Designing a nanobody against a Fomitopsidaceae DRBM domain-containing protein

A tyrosine on the target's first helix was the landmark of this site, with a second helix, short strands and an acidic tail nearby. The target was a DRBM domain-containing protein from Fomitopsidaceae, possibly a single domain of it, and the binder was a 124-residue nanobody. Nothing was measured in a lab: every structure and every verdict was computed.

Target sequence: MANEGTSALNNYLQSTEKANLLSWDESTSGPRHEPTWTCICKIDGNEYGRGTGPTKQLARNAAASVALERLMQVAAASQSEIAAGDDNDVPGE

Starting nanobody: QVQLQESGGGLEQAGDSLRLSCAASGLTSSNDLLGWFRQAPGKEREFVAYINLNDGVTYYTNSVKGRFTISRDNAKNTVYLQMNSLKPEDTAVYYCARLVIYLSGSVLIVKAYWGQGTQVTVSS

Structure prediction before any mutation:
């Protein structure tokens, strides 16, 4: 699987110079020779998604995918608007 | 001003293929995400897939993985959704959307700007 979820979050945070807000809580469970990794994707300390996998990177990808899909589903429920691309729709810092 | 125009919807039979197009104009952000969403009768609108126009990275909801492919035109602001192995459950109005990720305070938000939608109907 591609690093899909992690990539989109990193792209935004790098473009706004806020990459330091992205962090991960990581842990393992199960037998040492076949551990299960659990990763939690956080933005500014707030959990956005968690996932598991046989490696740290696969667990991170799963957590990021959950985070992005949640964000996309929240967007799906938003009010309909005609597409607009000017800077007035993005809050200032 | 960004404008989105979907096309390519229609009536198909289960197992058929169909390609949707989304022509986007007026994109001014270097961080452009375009996505496909769908709304079946009586249901909430749901996410289907997105593509990052800058690097080509894609993501799909689980129910369409392996059947749907999102892609982009090489030199144009057109995004496609190739839908293979259609099922009656895929019946919906499909919307193209511009997706903007931003922080409101310390909360990460995705805002969607919608096209008009194109109907896809899949009969058994």
């Amino acid at each position: 699987m591609a690093n899909e979820g992690t990539s989109a979050l990193n792209n935004y945070l790098q473009s706004t110079e806020k990459a330091n807000l992205l962090s991960w809580d990581e842990s393992t469970s199960g037998p040492r020779h076949e551990p299960t990794w659990t990763c939690i994707c956080k933005i500014d300390g707030n959990e956005y998604g968690r996932g598991t996998g046989p490696t740290k990177q696969l667990a991170r990808n799963a957590a990021a995918s959950v985070a992005l899909e949640r964000l996309m589903q929240v967007a799906a429920a938003s009010q309909s608007e005609i597409a607009a691309g000017d800077d007035n729709d993005v809050p200032g810092e | 001003q960004v404008q989105l125009q979907e096309s390519g919807g229609g009536l198909e039979q289960a197992g058929d293929s169909l390609r949707l197009s989304c022509a986007a104009s007026g994109l001014t952000s270097s961080n452009d995400l375009l996505g496909w969403f769908r709304q079946a009768p009586g249901k909430e609108r749901e996410f289907v897939a997105y593509i990052n126009l800058n690097d080509g990275v894609t993501y799909y909801t689980n129910s369409v993985k392996g059947r749907f492919t999102i892609s982009r035109d090489n030199a144009k602001n057109t995004v496609y959704l190739q839908m293979n192995s259609l099922k009656p459950e895929d019946t919906a109005v499909y919307y193209c959307a511009r997706l903007v990720i931003y922080l409101s305070g310390s909360v990460l938000i995705v805002k969607a700007y919608w096209g008009q939608g194109t109907q896809v109907t899949v009969s058994s």

Numbering ran sequentially along each chain, without an antibody scheme. Each candidate carried replacements in the binder and was compared with the reference, the best design up to that point.

Candidate 1 changed tyrosine 50 to glycine in CDR2, and the predicted binding verdict was unfavorable. The ring had rested against the target's Ala8, Leu68 and Met72, bridging both helices. The candidate could not be placed reliably on the target, perhaps because glycine left that nonpolar patch uncovered.

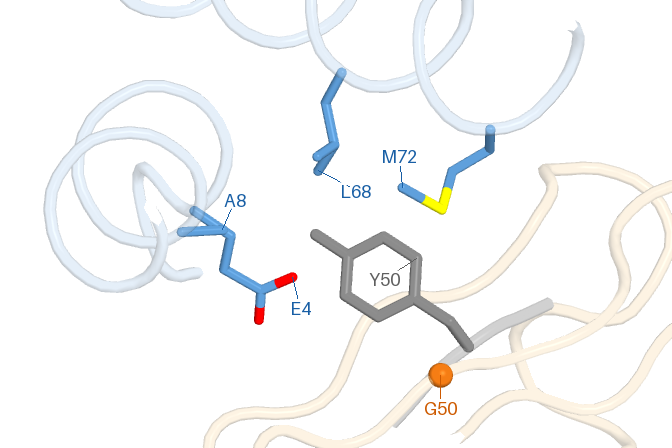
Tyrosine 50 to glycine near the target's Ala8, Leu68 and Met72, with the old side chain gray, the new one orange and target residues blue. The close-ups each come from a single predicted structure, whose polar contacts are dashed; some don't hold up in repeat predictions, and the text doesn't count them.

Candidate 2 combined tyrosine 59 to asparagine in CDR2 with leucine 108 to valine in CDR3, leaving the predicted hold looser than the reference's. The tyrosine had touched the target's Glu4 and hydrogen-bonded to Glu69 and the Ser65 backbone. The leucine had nestled among the target's Tyr12, Ile43, Tyr48 and Leu71. Both new side chains had less reach, but no dependable complex emerged and neither could be singled out.

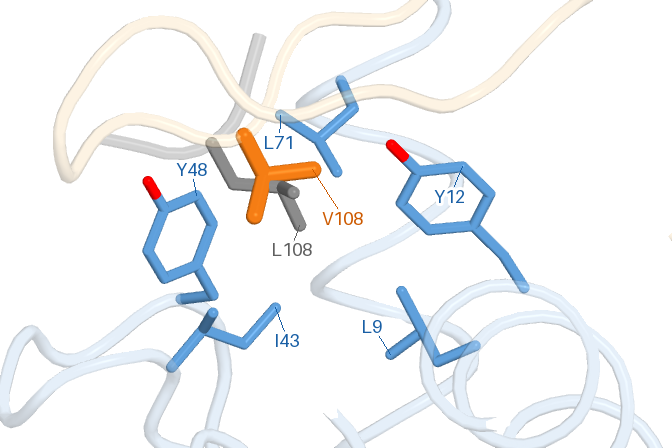
Leucine 108 to valine among the target's Tyr12, Ile43, Tyr48 and Leu71.

Candidate 3, aspartate 55 to glutamate in CDR2 with leucine 99 to arginine in CDR3, was flagged for a possible large loss of predicted affinity. The aspartate had hydrogen-bonded to the target's Asn11, and the leucine had lain against its Met72. The new binding arrangement was uncertain. A charge beside methionine could have been costly, as could the lengthened acid.

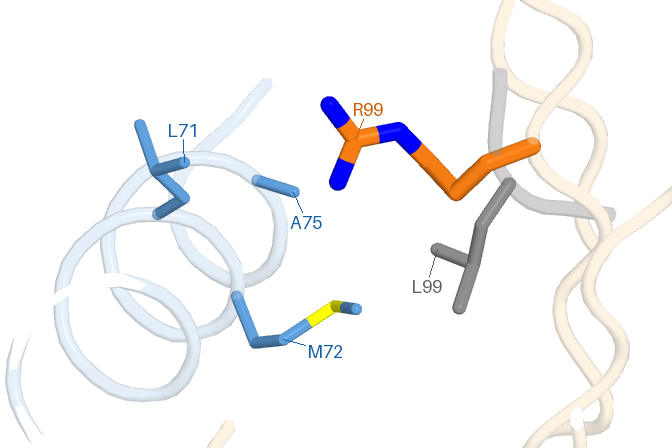
Leucine 99 to arginine near the target's Leu71, Met72 and Ala75, with the candidate laid onto the earlier pose.

For candidate 4, our model suggested that threonine 58 to lysine in CDR2, with valine 110 to proline in CDR3, greatly enhanced recognition of the target. Position 58 only grazed the target, at Glu4 before and Ala8 after. Proline kept valine's contacts with the target's Leu71 and Ala75 and added Val74. The binder also shifted, bringing its Asn31 to the target's Ser15 and its Leu33 to Tyr12 and Ser15, while its Tyr59 left Ser65. Proline may have stiffened the loop against the helix, though neither replacement was tested alone. This candidate became the reference.

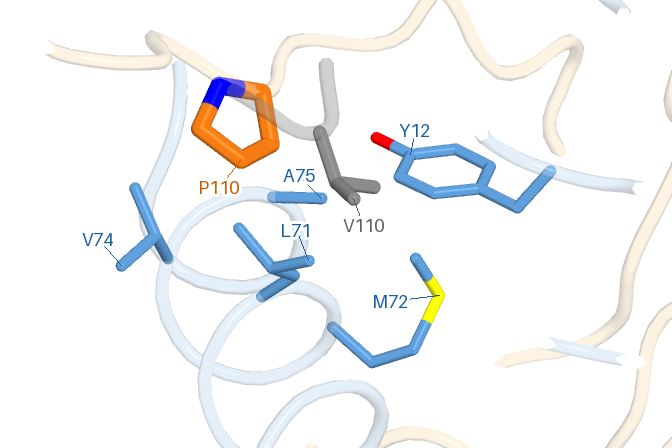
Valine 110 to proline beside the target's Leu71, Val74 and Ala75.

Candidate 5 changed valine 57 to tyrosine in CDR2, and the computed verdict was favorable. Valine had reached only the target's Asn11, whereas tyrosine lay across Ser7, Ala8 and Asn11 and hydrogen-bonded to the Ala8 backbone. The small helix side chains probably left room for a flat ring. Elsewhere, the binder's Ile101 reached the target's Lys18 and its Tyr102 reached Asn88 and Asp89, although its Tyr59 lost the bond to Glu69. This became the reference, now carrying Tyr57, Lys58 and Pro110.

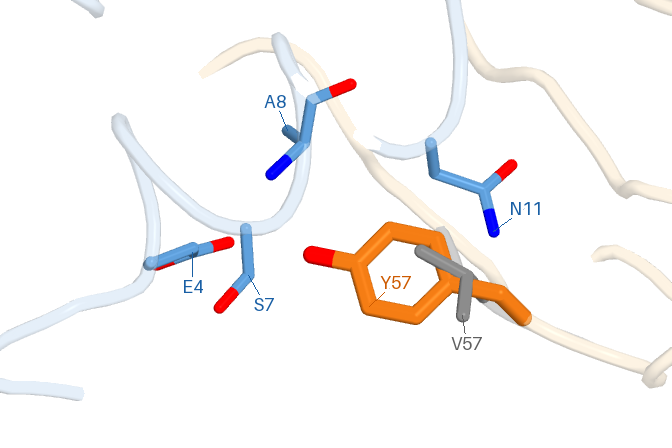
Valine 57 to tyrosine along the target's Ser7, Ala8 and Asn11.

In candidate 6, tyrosine 57 to serine and leucine 108 to tyrosine left the modelled hold much looser. Serine merely brushed the target's Asn11, giving up the ring's coverage of the helix. Tyrosine at 108 met the target's Lys18, Leu21 and Asp44 in place of Ile43, Tyr48 and Leu71, and the backbone hydrogen bond to Tyr48 disappeared. The ring may have been too bulky for leucine's pocket, but both positions had lost their earlier contacts.

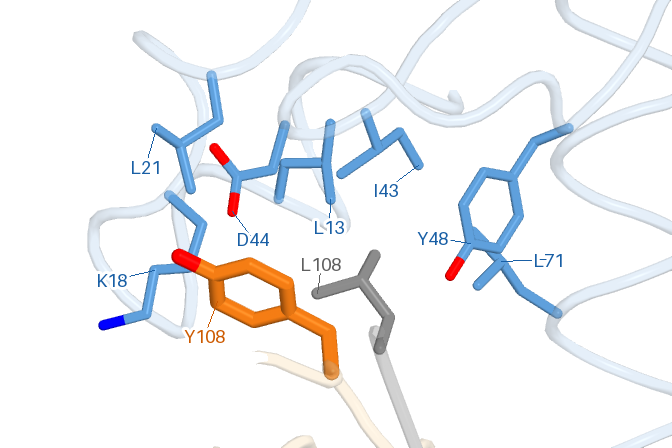
Leucine 108 to tyrosine amid the target's Lys18, Leu21, Ile43, Asp44, Tyr48 and Leu71.

Candidate 7 paired leucine 108 to glutamate with proline 110 to aspartate, and drew a flag for a possible steep drop in predicted affinity. Both CDR3 residues had covered nonpolar surface around the target's Leu71. In the shifted complex, glutamate found no lasting partner and aspartate only skimmed the target's Ser78. Burying carboxylates there would have meant shedding water with little in return, a likely reason for the retreat.

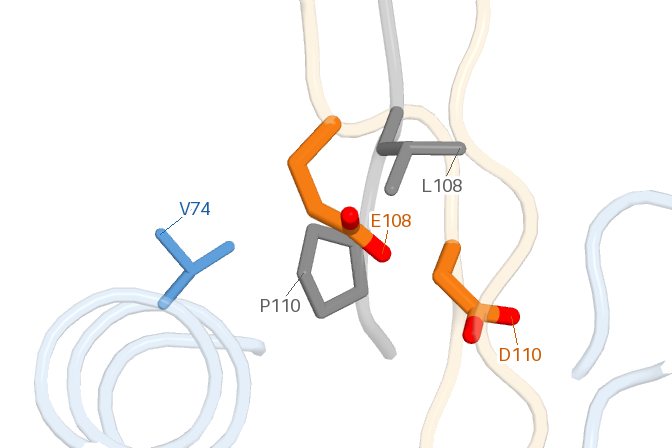
Leucine 108 to glutamate and proline 110 to aspartate, with the target's Val74 drawn and the old binder laid onto the new pose.

Our model suggested that candidate 8, asparagine 31 to threonine in CDR1 with leucine 108 to glycine, strongly hindered recognition. Position 31 was marginal before and after, near the target's Ser15. Glycine gave up the target's Ile43 and Leu71 and scarcely reached Tyr48, while the binder's Tyr50 came away from Met72. The emptied pocket seemed the likelier cause, although the pairing left that open.

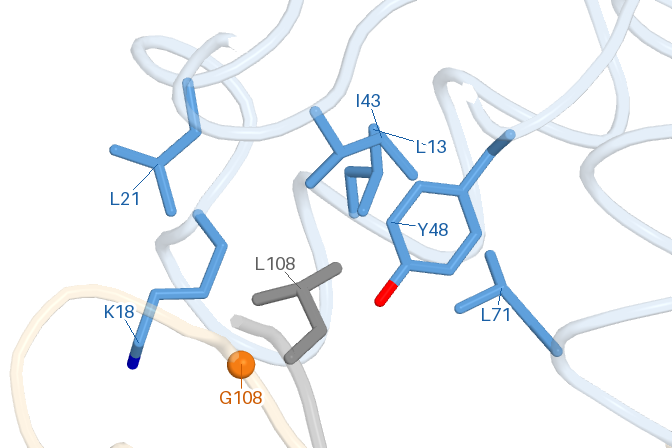
Leucine 108 to glycine near the target's Ile43, Tyr48 and Leu71.

For candidate 9, tyrosine 59 to phenylalanine, the predicted verdict was neutral, and the reference stayed. The ring remained on the target's Ala8 and Leu68 but lost Glu4, so the hydroxyl appeared dispensable at this stage. The binder's Tyr102 also let go of the target's Asn88 and Asp89 without evident cost.

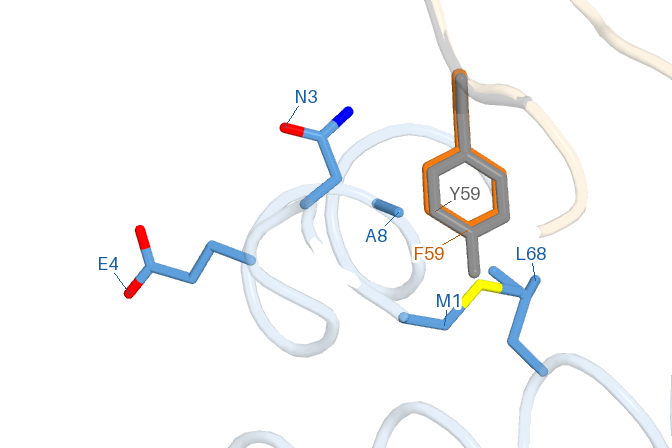
Tyrosine 59 to phenylalanine beside the target's Glu4, Ala8 and Leu68.

Candidate 10 made two CDR1 replacements, asparagine 31 to leucine and leucine 33 to tyrosine, leaving the predicted hold far looser. The asparagine had been peripheral, but Leu33 had sat against the target's Tyr12 and Ser15. Neither new residue kept a stable contact. The binder moved, and its Arg45 lost a hydrogen bond to the target's Ser78 backbone. Crowding by the larger ring was one possible explanation.

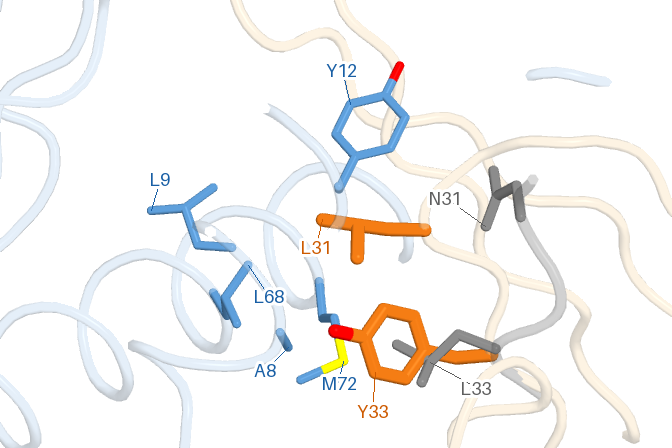
Leucine 33 to tyrosine and asparagine 31 to leucine, with the target's Ala8, Tyr12, Leu68 and Met72 drawn and the old binder laid onto the new pose.

Candidate 11, tyrosine 50 to alanine with isoleucine 101 to threonine in CDR3, was flagged for a possible loss of predicted affinity. Alanine kept neither the tyrosine's hydrogen bond to the target's Ala8 backbone nor its contact with Met72. Threonine retained the target's Tyr12 and Thr16 and hydrogen-bonded to Tyr12, but lost Leu13 and Lys18. New bonds from the binder's Tyr59 to the target's Asn11 and Tyr12 apparently did not repay the lost nonpolar contact. The result agreed with candidate 1 without isolating position 50.

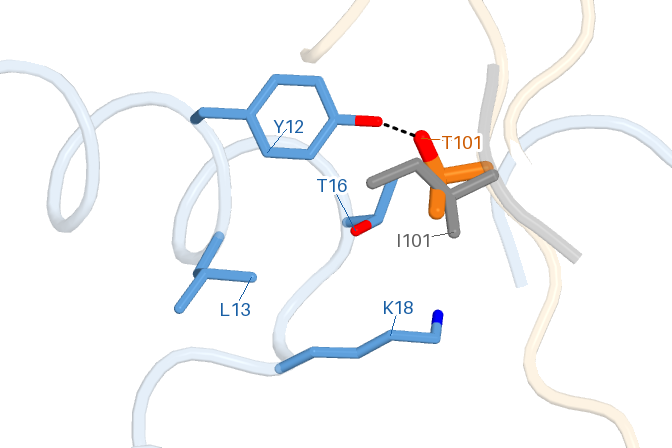
Isoleucine 101 to threonine among the target's Tyr12, Leu13, Thr16 and Lys18.

Candidate 12 carried only leucine 108 to serine, which our model suggested hindered recognition. Serine hardly reached the target's Tyr48 and lost Ile43, Leu71 and the backbone hydrogen bond. As in candidate 8, the binder's Tyr50 also left the target's Met72. This single replacement supported the inference that the pocket needed a nonpolar side chain large enough to fill it.

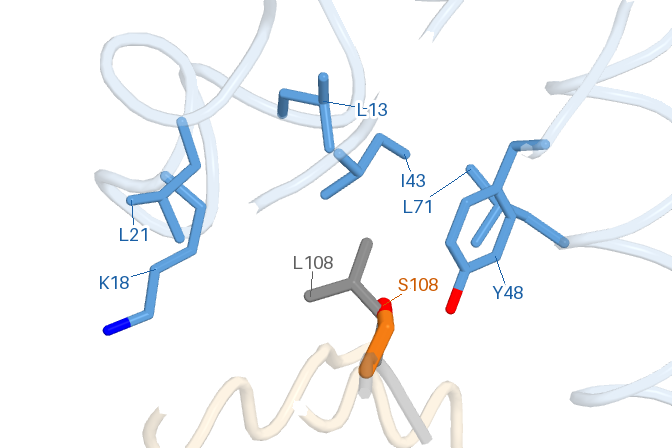
Leucine 108 to serine near the target's Ile43, Tyr48 and Leu71.

With serine 30 to threonine in CDR1 and tyrosine 102 to phenylalanine in CDR3, candidate 13 received a neutral computed verdict and was not carried forward. Position 30 lost only a glancing touch on the target's Ser15. Tyr102 had spread over the target's Glu81 and the tail from Asp87 to Pro91, while phenylalanine kept just Glu81 and Asp89. Such an acidic tail was probably mobile, which would make contacts with it worth little.

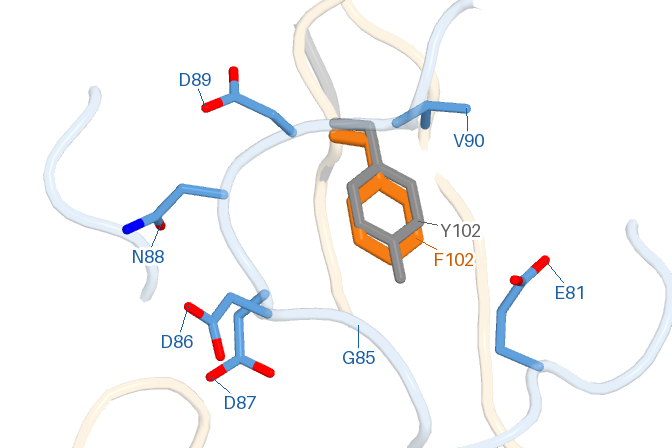
Tyrosine 102 to phenylalanine beside the target's Glu81 and Asp87 to Val90.

In candidate 14, asparagine 52 to tyrosine in CDR2 and lysine 111 to tryptophan in CDR3 left the expected hold much looser. The asparagine had hydrogen-bonded to the target's Asn11, and the lysine had touched Ser78 and formed a salt bridge with Glu81. No trustworthy placement was found. Bulky rings had displaced well-matched polar groups at both positions, and either might have been responsible.

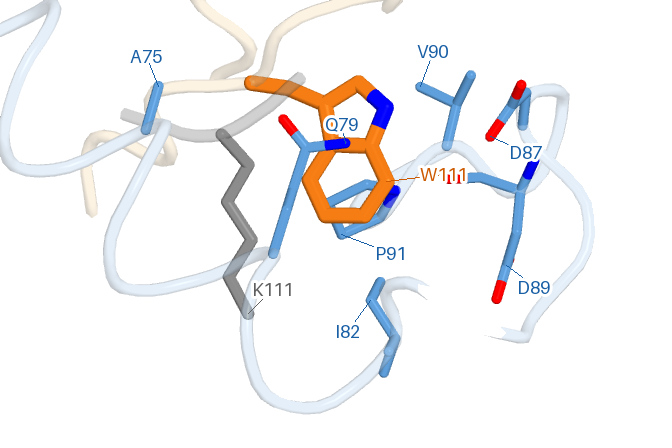
Lysine 111 to tryptophan near the target's Ala75, Gln79, Ile82 and Asp89.

Candidate 15, isoleucine 101 to lysine, was flagged for a possible large fall in predicted affinity. Isoleucine had fitted among the target's Tyr12, Leu13, Thr16 and Lys18, whereas lysine made no persistent contact. The binder shifted, its Leu33 leaving the target's Ser15 and its Tyr50 leaving Met72. A positive charge plausibly suited neither the largely nonpolar recess nor the target's neighboring Lys18.

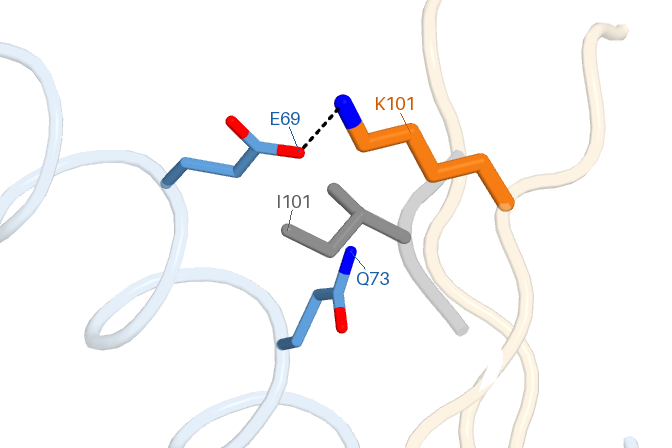
Isoleucine 101 to lysine, with the target's Glu69 and Gln73 drawn and the old binder laid onto the new pose.

For candidate 16, our model suggested that serine 106 to asparagine in CDR3 did not appreciably affect recognition. Serine had hydrogen-bonded to the target's Asp44, and asparagine bonded to that residue's backbone instead. The binder's own backbone bond to the target's Asn46 survived. Either small polar residue seemed adequate, and the reference kept serine.

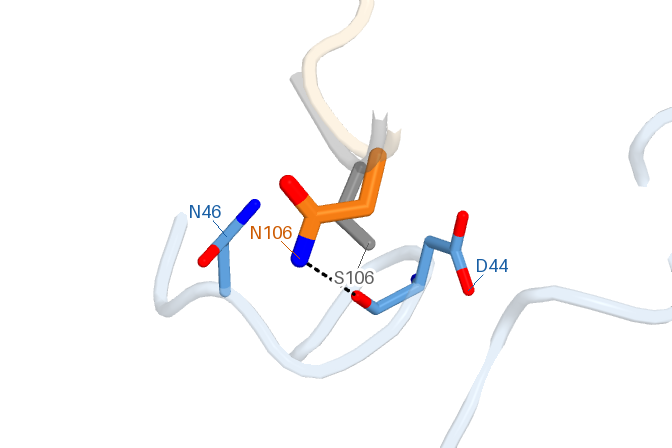
Serine 106 to asparagine beside the target's Asp44 and Asn46.

Candidate 17 changed tyrosine 102 to histidine, and the predicted verdict was neutral. Histidine hydrogen-bonded to the target's Glu81 but abandoned the stretch from Asp87 to Pro91, and the binder's Tyr50 lost Met72. As with phenylalanine, covering less of the tail seemed to cost little. The reference was unchanged.

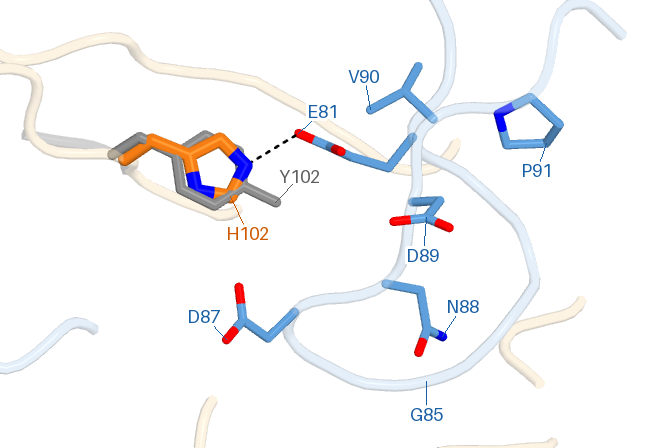
Tyrosine 102 to histidine near the target's Glu81 and Asp87 to Pro91.

In candidate 18, leucine 103 to arginine and lysine 111 to arginine, both in CDR3, left the modelled hold about as it was. Arg103 kept leucine's contact with the target's Leu21, adding a salt bridge to Asp44 and a backbone hydrogen bond to Asp89. Arg111 preserved the salt bridge to the target's Glu81. However, the binder's Ser106 lost its bond to Asp44 and its Leu108 lost Leu71, so gains and losses may have cancelled. Neither replacement was kept.

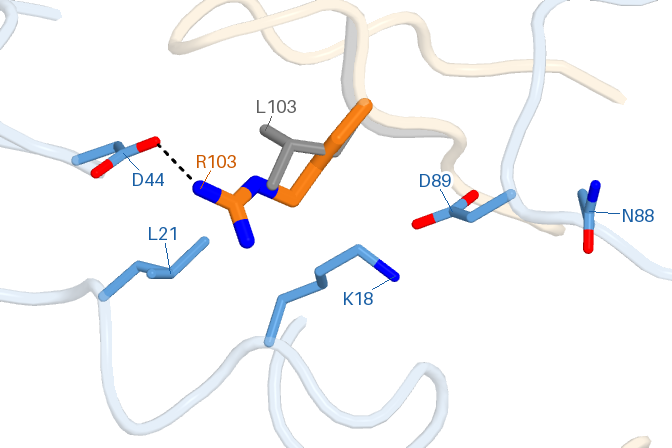
Leucine 103 to arginine near the target's Leu21, Asp44 and Asp89.

Candidate 19, tyrosine 113 to glutamine in CDR3, was flagged as probably making no difference to predicted affinity. The ring had leaned on the target's Glu81, while glutamine only brushed Ser80, Glu81 and Ile82. The binder's Tyr50 again lost the target's Met72. This edge of the interface apparently did not need a ring, and the reference stood.

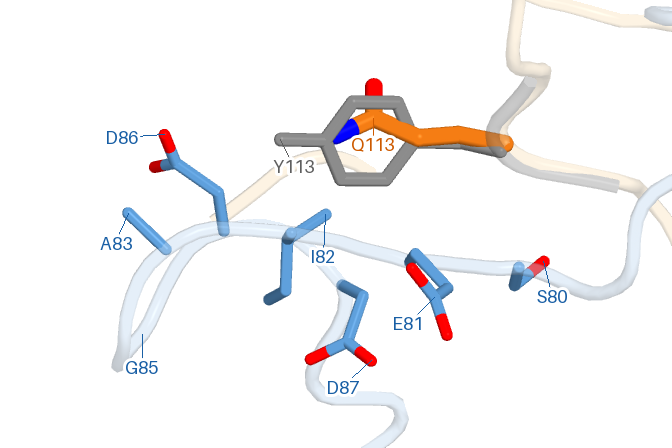
Tyrosine 113 to glutamine beside the target's Ser80, Glu81 and Ile82.

The best design overall was candidate 5, carrying valine 57 to tyrosine, threonine 58 to lysine and valine 110 to proline. It was predicted to bind far better than the starting nanobody, with a confidently modelled interface.

Final sequence: QVQLQESGGGLEQAGDSLRLSCAASGLTSSNDLLGWFRQAPGKEREFVAYINLNDGYKYYTNSVKGRFTISRDNAKNTVYLQMNSLKPEDTAVYYCARLVIYLSGSVLIPKAYWGQGTQVTVSS

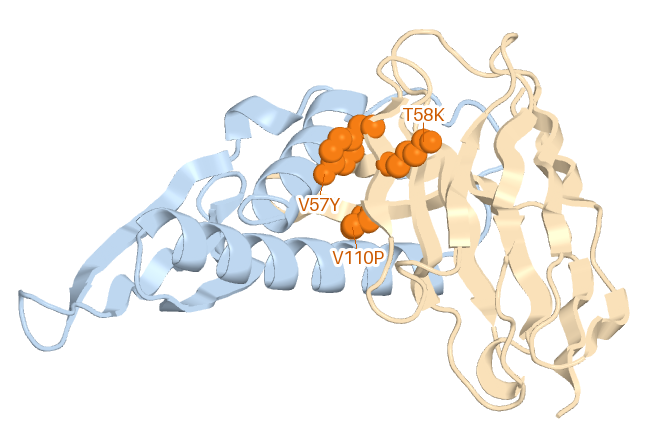
The final complex, with the target pale blue, the binder pale orange and side chains differing from the start as orange spheres.

The predictions favored a binder that covered the target's nonpolar patches with closely fitting side chains. Single replacements gave the clearest support: leucine at binder position 108 against the target's Ile43, Tyr48 and Leu71, isoleucine at 101 beside Tyr12 and Leu13, and tyrosines at 50 and 57 along the helices. Proline at 110, over the target's Leu71, Val74 and Ala75, was favored together with lysine at 58. Paired replacements gave weaker support for keeping the binder's Leu33 and Leu99, its polar Asn52 and Asp55 facing the target's Asn11, and a positive residue at 111 facing Glu81.

Binder positions 30, 59, 102, 103, 106 and 113 tolerated some substitution, though trading contacts around the acidic tail brought no predicted gain. The predictions argued against stripping the side chain from 50 or 108, against charges at 101 or over the target's Leu71 and Met72, and, less certainly, against bulky rings at 33, 52, 108 and 111.